# An antibody interface on a DUF4325 protein

The starting design is an antibody Fv, with a heavy chain (HC) and a light chain (LC), set against a DUF4325 domain-containing protein from Methanosphaera sp. rholeuAM74. All structures and binding changes here are computed predictions, with no laboratory measurement behind them.

Target: MTIELKIVNYLDEYLISDKMAIALFNQIKNISDEKIIFDFTDVKHITPDFATQYVFIRENMAKNIEEINLTEEQKAIFMIAKIEL

Starting design: VH: DVQLQESGPSLVKPSQTLSLTCSVTGDSSTSGVWSWIRKFPGNRLEYMGYVGYLGSTLYNPSLKSRISITRDTSKNQYYLDLNSVTTEDTATYYCANKNLKYWGQGTLVTVSA VL: DIVLTQSPATLSVTPGNSVSLSCRASQSIIDALHWYQQKSHESPRLLIKAASTRLSGIPSRFSGSGSGTDFTLSINSVETEDFGMYFCQQALIRTLTFGGGTKLEIK

Folding the sequences together gives this model.
């Protein structure tokens, strides 16, 4: 099954710290759906520190996670994080 | 198809800096994140930290004031410097890729007067 | 910091028997737990990632299970080549931590 979750409902419009990425995944840890779609609508800023921790967790877990509604700037920040990891 | 090899001194005196080199070869060797891990006598493993492709670093807080991990992209080499060592830093030191799938052979460093 | 507690510290087994190794996390790590084997004079070898995903080339007698805080590595019909150290490792927080290890030895 797939569930779609809006990021600002779990965090903030400003995603600035690695601790926020950890908190996100802790909040969704008990979701039984096989696929999670994170909706980044209304997110205003993502820092490299948040993005790197987010990508790290995503790549070290079995659950299928997809991101939607990223701005071009946000896509670039996540791409840089993937390169750094 | 990545190969890693640690090199450096096997004996270091207390209060000195332990300096090791990780040499990386193979396909994708120019991209990725490279880590240092050590294994103490008694089989305890400790993750020391990493350096990323763009030079970002993450260090174990227990080592933060003493550790430096750097890279030379032209040589595909990664370096560990650990300052002010004591006998408690005696361990086998490994370099590895970030997801710890590819490990070097390890090098034993003894800290002794 | 996430502390991983492995038990037992030493497990003696006759080849052919099956064993289970335990790893308990001090807080939930979802399924971000990896298992390693380290034989004498060798580097650690990644066996299982994300609690239950066996890496290519790892014999099917190795399996992993668990989520949250309690994880198990199972070895069905232990072979003589399996003796050595087994470590669990959390991969939720980028400052990775390892369990204290379980020594698997011949009975």
């Amino acid at each position: 099954m797939t569930i779609e979750l809006k990021i600002v409902n779990y965090l903030d419009e400003y995603l600035i710290s690695d601790k926020m990425a950890i908190a996100l995944f802790n909040q969704i840890k008990n979701i039984s759906d096989e696929k999670i779609i994170f909706d980044f609508t209304d997110v205003k800023h993502i820092t490299p520190d948040f993005a790197t921790q987010y990508v790290f967790i995503r790549e070290n877990m079995a659950k299928n996670i997809e991101e939607i509604n990223l701005t071009e700037e946000q896509k670039a920040i996540f791409m840089i994080a993937k390169i750094e990891l | 198809d990545v190969q890693l090899q640690e090199s450096g001194p096997s004996l270091v005196k207390p209060s000195q800096t332990l300096s090791l080199t990780c040499s990386v070869t193979g396909d994708s060797s120019t991209s990725g994140v490279w880590s240092w891990i050590r294994k103490f006598p008694g089989n305890r493993l400790e993750y020391m930290g990493y350096v990323g492709y763009l030079g970002s670093t993450l260090y174990n807080p227990s080592l933060k004031s003493r550790i430096s991990i750097t890279r030379d992209t032209s040589k595909n080499q990664y370096y560990l410097d650990l300052n002010s060592v004591t006998t408690e830093d005696t361990a086998t030191y490994y370099c590895a890729n970030k997801n710890l799938k590819y490990w070097g052979q390890g090098t034993l460093v003894t800290v002794s007067a | 910091d996430i502390v991983l507690t492995q038990s037992p510290a030493t497990l003696s087994v006759t080849p052919g028997n099956s064993v289970s190794l335990s790893c308990r996390a001090s807080q939930s790590i979802i399924d971000a737990l990896h298992w390693y084997q380290q034989k004498s004079h060798e580097s650690p070898r990644l066996l299982i990632k994300a609690a239950s995903t066996r890496l290519s080339g790892i014999p099917s007698r190795f399996s992993g299970s668990g989520s949250g805080t309690d994880f198990t590595l199972s070895i069905n019909s232990v072979e003589t080549e399996d003796f050595g150290m087994y470590f669990c490792q959390q991969a939720l927080i980028r400052t990775l931590t390892f369990g204290g290890g379980t020594k698997l030895e011949i009975k």

Numbering runs sequentially along each chain, without an antibody scheme. The LC covers a helical face that includes target Phe56, Ile57 and Asn60, with LC Arg94 forming salt bridges to target Asp18 and Asp49. The HC holds the target's C-terminal end, Ile83 to Leu85. Each round tests one substitution in the working design, the best so far.

## The light-chain loops

Round 1 is LC L96H, and predicted binding strength falls far below that of the working design. LC Leu96, in CDR-L3, rests against target Phe56. The histidine variant cannot be placed reliably, but a polar ring is plausibly a poor replacement for this hydrophobic contact.

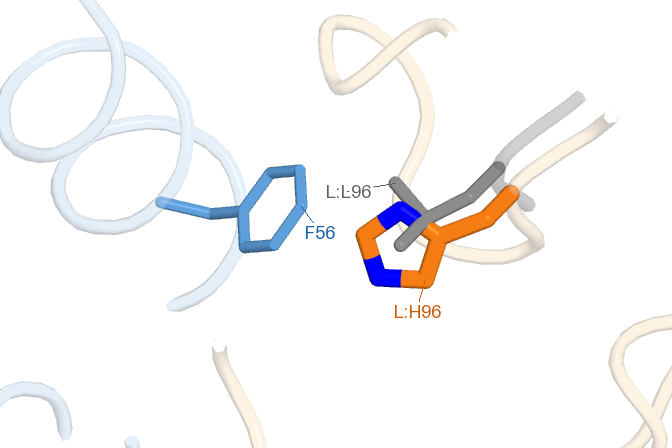
LC L96H near target Phe56, with the old side chain gray, the new one orange and target residues blue. Dashes in these pictures mark polar contacts in a single prediction; only those that persist from model to model count as bonds in the text.

After LC I93E in round 2, the binder shows a predicted gain in affinity. LC Ile93 only grazes target Ile22, Gln53 and Phe56, whereas glutamate settles against Ile22, and LC His34 gains packing with target Asn60. No new salt bridge appears, so the benefit may lie in how the loop sits. The substitution is carried forward.

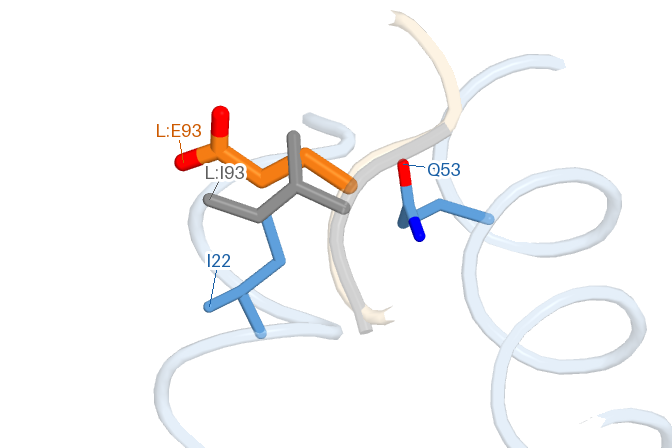
LC I93E near target Ile22 and Gln53.

With LC D31M in round 3, the modelled complex binds far less tightly. LC Asp31, in CDR-L1, touches target Met61 and hydrogen-bonds to the backbone of target Ala62. Methionine gives no dependable pose, perhaps because it cannot replace that polar anchor.

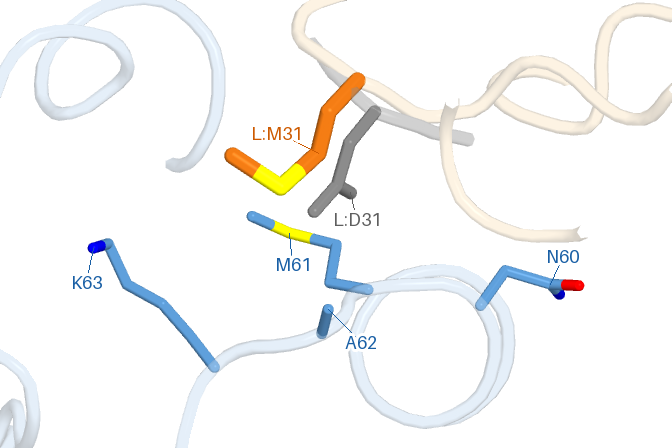
LC D31M near target Asn60, Met61, Ala62 and Lys63.

## The heavy chain at the C-terminus

Round 4 brings HC G32P, and the predicted verdict is an impaired binder. HC Gly32, in CDR-H1, brushes target Ile83, Glu84 and Leu85, while proline brushes only Ile83. These light contacts explain little, but the loop may need glycine's backbone freedom.

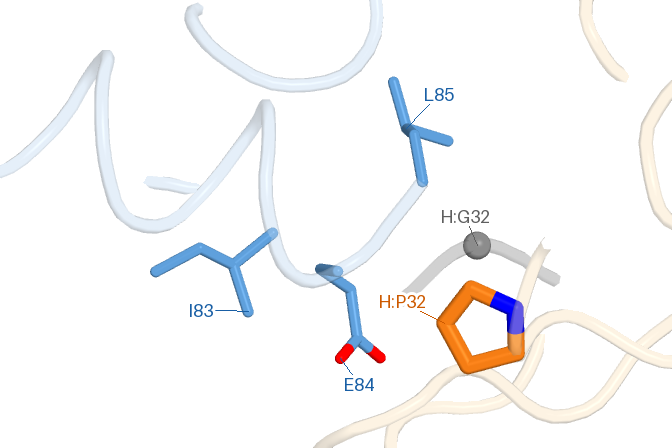
HC G32P near target Ile83, Glu84 and Leu85.

Per the model, HC L54T in round 5 probably lowers affinity. HC Leu54, in CDR-H2, lies against target Ile83 and Glu84 and bonds to Glu84 through its backbone. Threonine keeps that bond and adds another, but loses the packing, while HC Tyr53 and Ser56 lose backbone bonds to Glu84. One added hydrogen bond apparently cannot repay those losses.

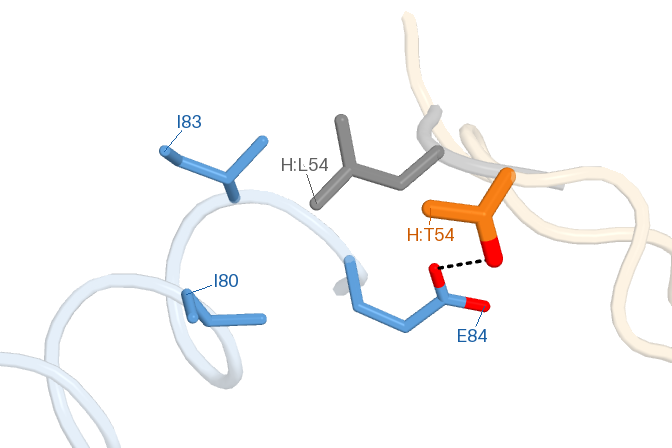
HC L54T near target Ile80, Ile83 and Glu84.

Under HC V33R in round 6, predicted affinity goes up. HC Val33 simply touches target Leu85. Arginine reaches target Phe56 and hydrogen-bonds to the Leu85 backbone through both its own backbone and its side chain. Its length and polar tip seem to link the two target patches, and it joins the working design.

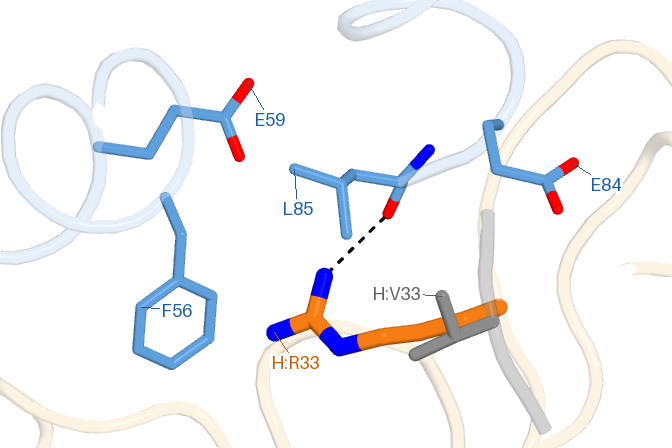
HC V33R near target Phe56, Glu59, Glu84 and Leu85.

## The helical face around target Phe56 and Asn60

In round 7, modelled binding of the LC A91D variant is far weaker than the working design's. LC Ala91 nestles against target Phe56 and Asn60. Aspartate leaves the pose uncertain, probably because burying a charge here is costly.

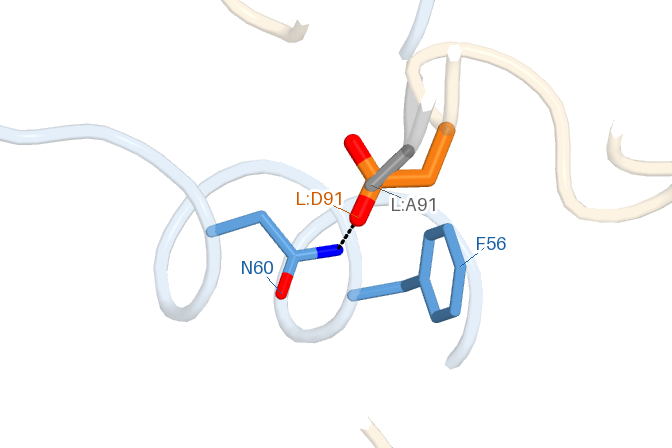
LC A91D near target Phe56 and Asn60.

After LC L96W in round 8, the binder shows a large predicted loss in affinity. The leucine contact with target Phe56 again gives way to an unreliable pose. Tryptophan is largely hydrophobic, so polarity alone cannot explain both results at this position; the space may not suit a rigid ring.

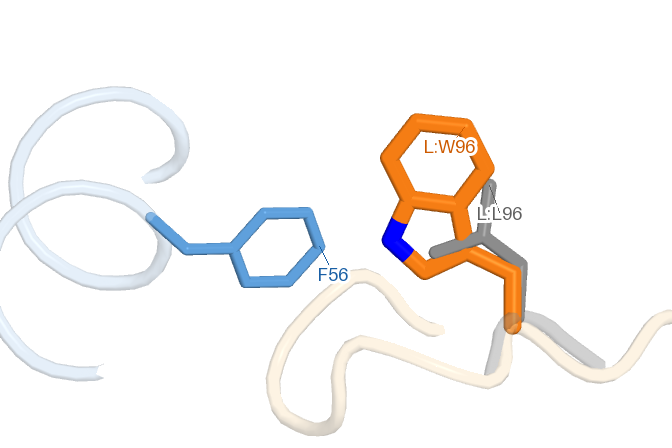
LC L96W near target Phe56.

With LC A32L in round 9, the complex is predicted to bind more tightly. LC Ala32 hardly reaches target Asn60, while leucine meets target Ile57, Asn60 and Met61, apparently filling spare room with nonpolar surface. The HC also rearranges: Arg33 gains packing on target Leu85, and Gly55 bonds to target Glu84 as Tyr53 and Ser56 lose contacts there. Leucine is kept.

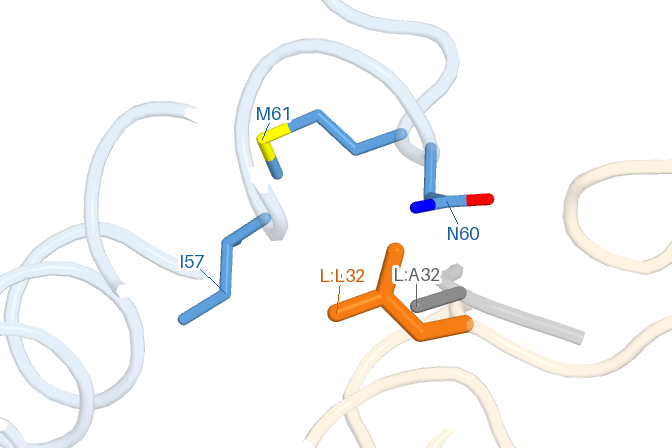
LC A32L near target Ile57, Asn60 and Met61.

Round 10 tests LC L92M, and the model's verdict is an equivalent binder. LC Leu92 contacts target Ile22 and Ile57, with a backbone bond to target Gln53. Methionine gives up only Ile57, which seems affordable for a flexible hydrophobic replacement. The working design is unchanged.

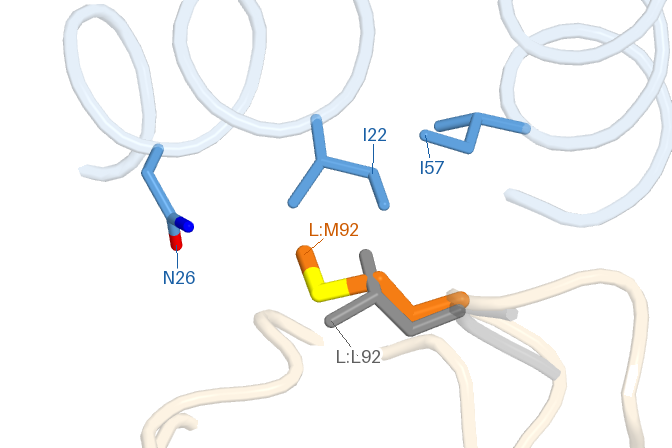
LC L92M near target Ile22, Asn26 and Ile57.

Per the model, LC L92Y in round 11 probably lowers affinity. Tyrosine keeps the same contacts as methionine and adds a hydrogen bond to target Asn26, but LC Arg94 loses its salt bridge to target Asp18. Since methionine also lacks the Ile57 contact, the broken bridge or the ring's bulk is the likelier cause.

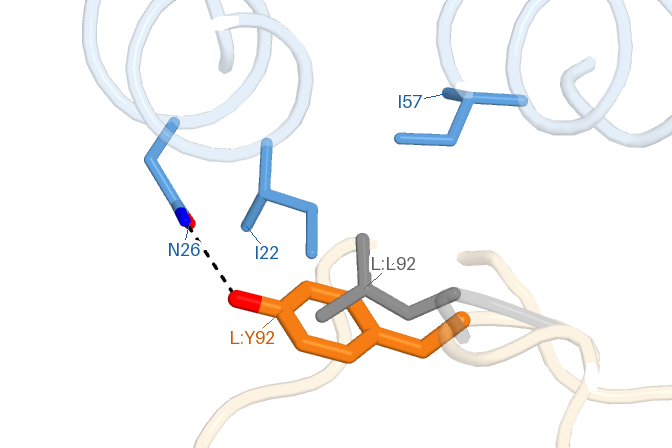
LC L92Y near target Ile22, Asn26 and Ile57.

Under LC A91V in round 12, predicted affinity holds steady. Valine contacts target Phe56 and Asn60 just as alanine does, suggesting that aspartate's problem is charge more than size. Alanine stays.

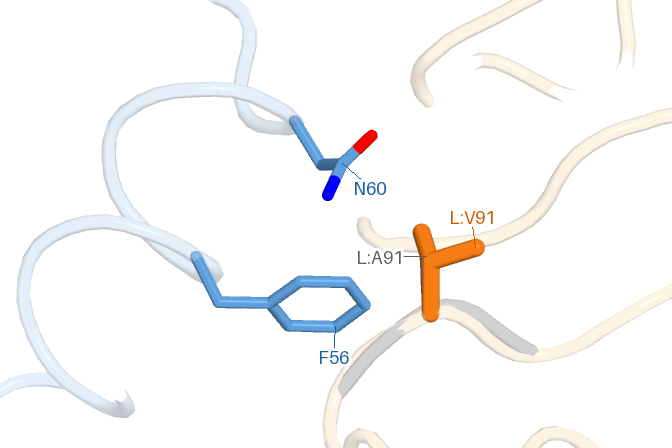
LC A91V near target Phe56 and Asn60.

In round 13, predicted binding of the LC H34S variant seems level with the working design's. LC His34 hydrogen-bonds to target Asn60, whereas serine makes no lasting contact. LC Leu32 and Ala50 also lose some packing, while the HC gains bonds to target Glu84 on balance. The histidine bond appears dispensable, or compensated, though histidine is retained.

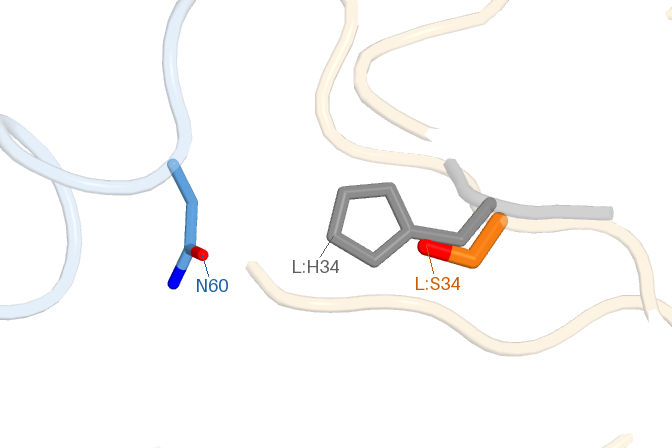
LC H34S near target Asn60.

## The C-terminal grip and the CDR-L2 rim

After HC G32L in round 14, the binder shows a predicted loss in affinity. HC Gly32 now makes a backbone-to-backbone bond with target Ile83, which leucine trades for packing. HC Lys98 gains contacts with target Leu85, but HC Ser31, Arg33 and Gly55 each lose one. As with proline, replacing glycine seems to disturb the loop's close fit.

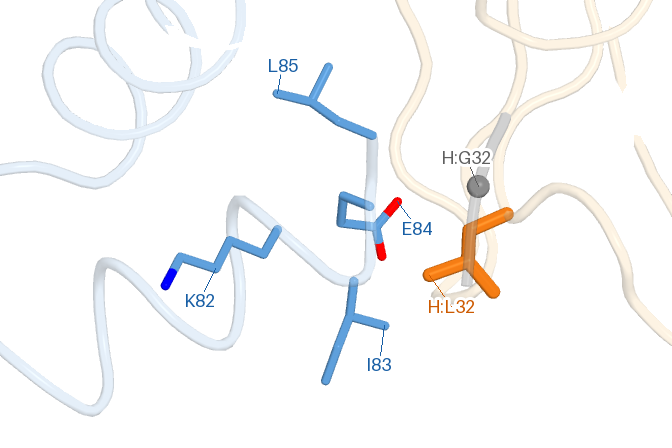
HC G32L near target Lys82, Ile83, Glu84 and Leu85.

With LC A50L in round 15, the modelled complex binds about as tightly as the working design. LC Ala50 sits against target Met61 and Ala62, while leucine only skims target Asn60. HC contacts with target Ile83 and Glu84 reshuffle, with both gains and losses. Extra bulk finds no evident use here and is not adopted.

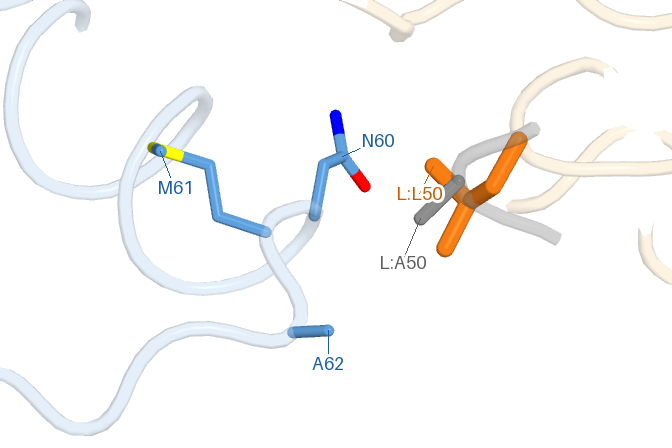
LC A50L near target Asn60, Met61 and Ala62.

Round 16 is the reversion HC R33V, and the predicted verdict is an impaired binder. By now HC Arg33 contacts target Phe56 and Leu85, bonds to the Leu85 backbone and forms a salt bridge with target Glu59. Valine merely rests against target Glu84 and Leu85, and HC Ser31, Gly32 and Gly55 lose contacts too. This supports a role for arginine's reach and charge.

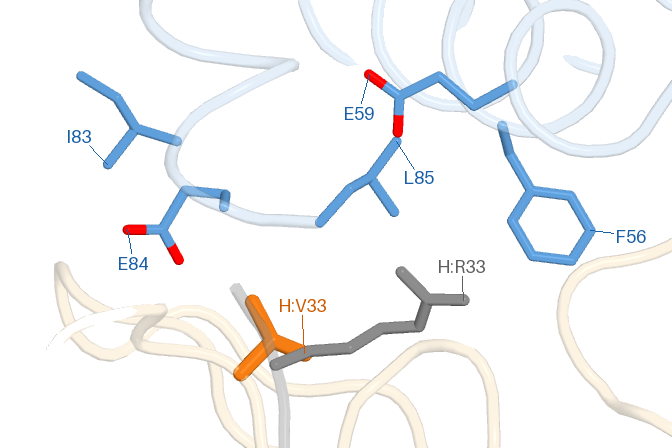
HC R33V near target Phe56, Glu59, Ile83, Glu84 and Leu85.

Per the model, HC S31N in round 17 probably leaves affinity unchanged. HC Ser31 lies against target Ile83, which asparagine only grazes, and nearby contacts with target Glu84 and Leu85 rearrange. The serine contact seems to count for little, and the working design stands.

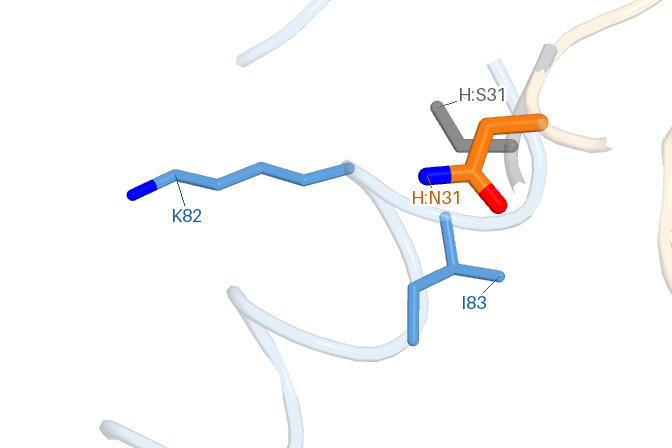
HC S31N near target Lys82 and Ile83.

## What the target asks of a binder

The best design combines LC I93E, HC V33R and LC A32L. It is predicted to bind far better than the start, although its modelled interface is only moderately confident.

Final design: VH: DVQLQESGPSLVKPSQTLSLTCSVTGDSSTSGRWSWIRKFPGNRLEYMGYVGYLGSTLYNPSLKSRISITRDTSKNQYYLDLNSVTTEDTATYYCANKNLKYWGQGTLVTVSA VL: DIVLTQSPATLSVTPGNSVSLSCRASQSIIDLLHWYQQKSHESPRLLIKAASTRLSGIPSRFSGSGSGTDFTLSINSVETEDFGMYFCQQALERTLTFGGGTKLEIK

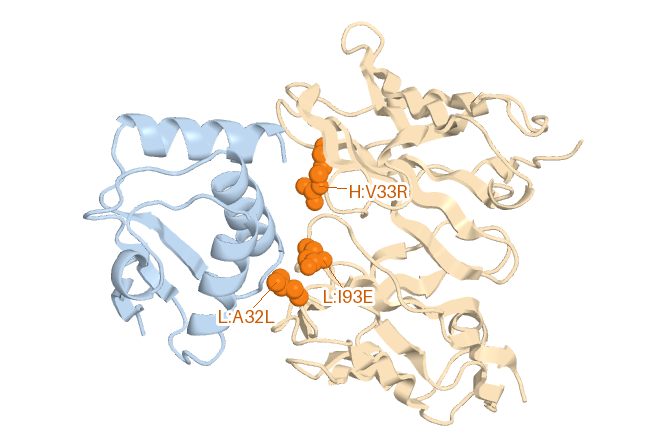
The final complex, with the target pale blue, the binder pale orange and side chains that differ from the start as orange spheres.

On the helical face, the predictions favor aliphatic side chains: leucine at LC 96 and alanine or valine at LC 91 against target Phe56, leucine at LC 32 across target Ile57, Asn60 and Met61, and leucine or methionine at LC 92 beside target Ile22. Around these, they favor aspartate at LC 31, glutamate at LC 93 and an intact salt bridge from LC Arg94 to target Asp18, though that arginine is never itself substituted.

At the C-terminus, they favor glycine at HC 32, arginine at HC 33 spanning target Phe56, Glu59 and Leu85, and leucine at HC 54 against target Ile83 and Glu84. HC 31, LC 34 and LC 50 tolerate the replacements tried. The predictions argue against rings at LC 92 and 96, negative charge at LC 91, and gaining a hydrogen bond at the expense of existing packing or a salt bridge.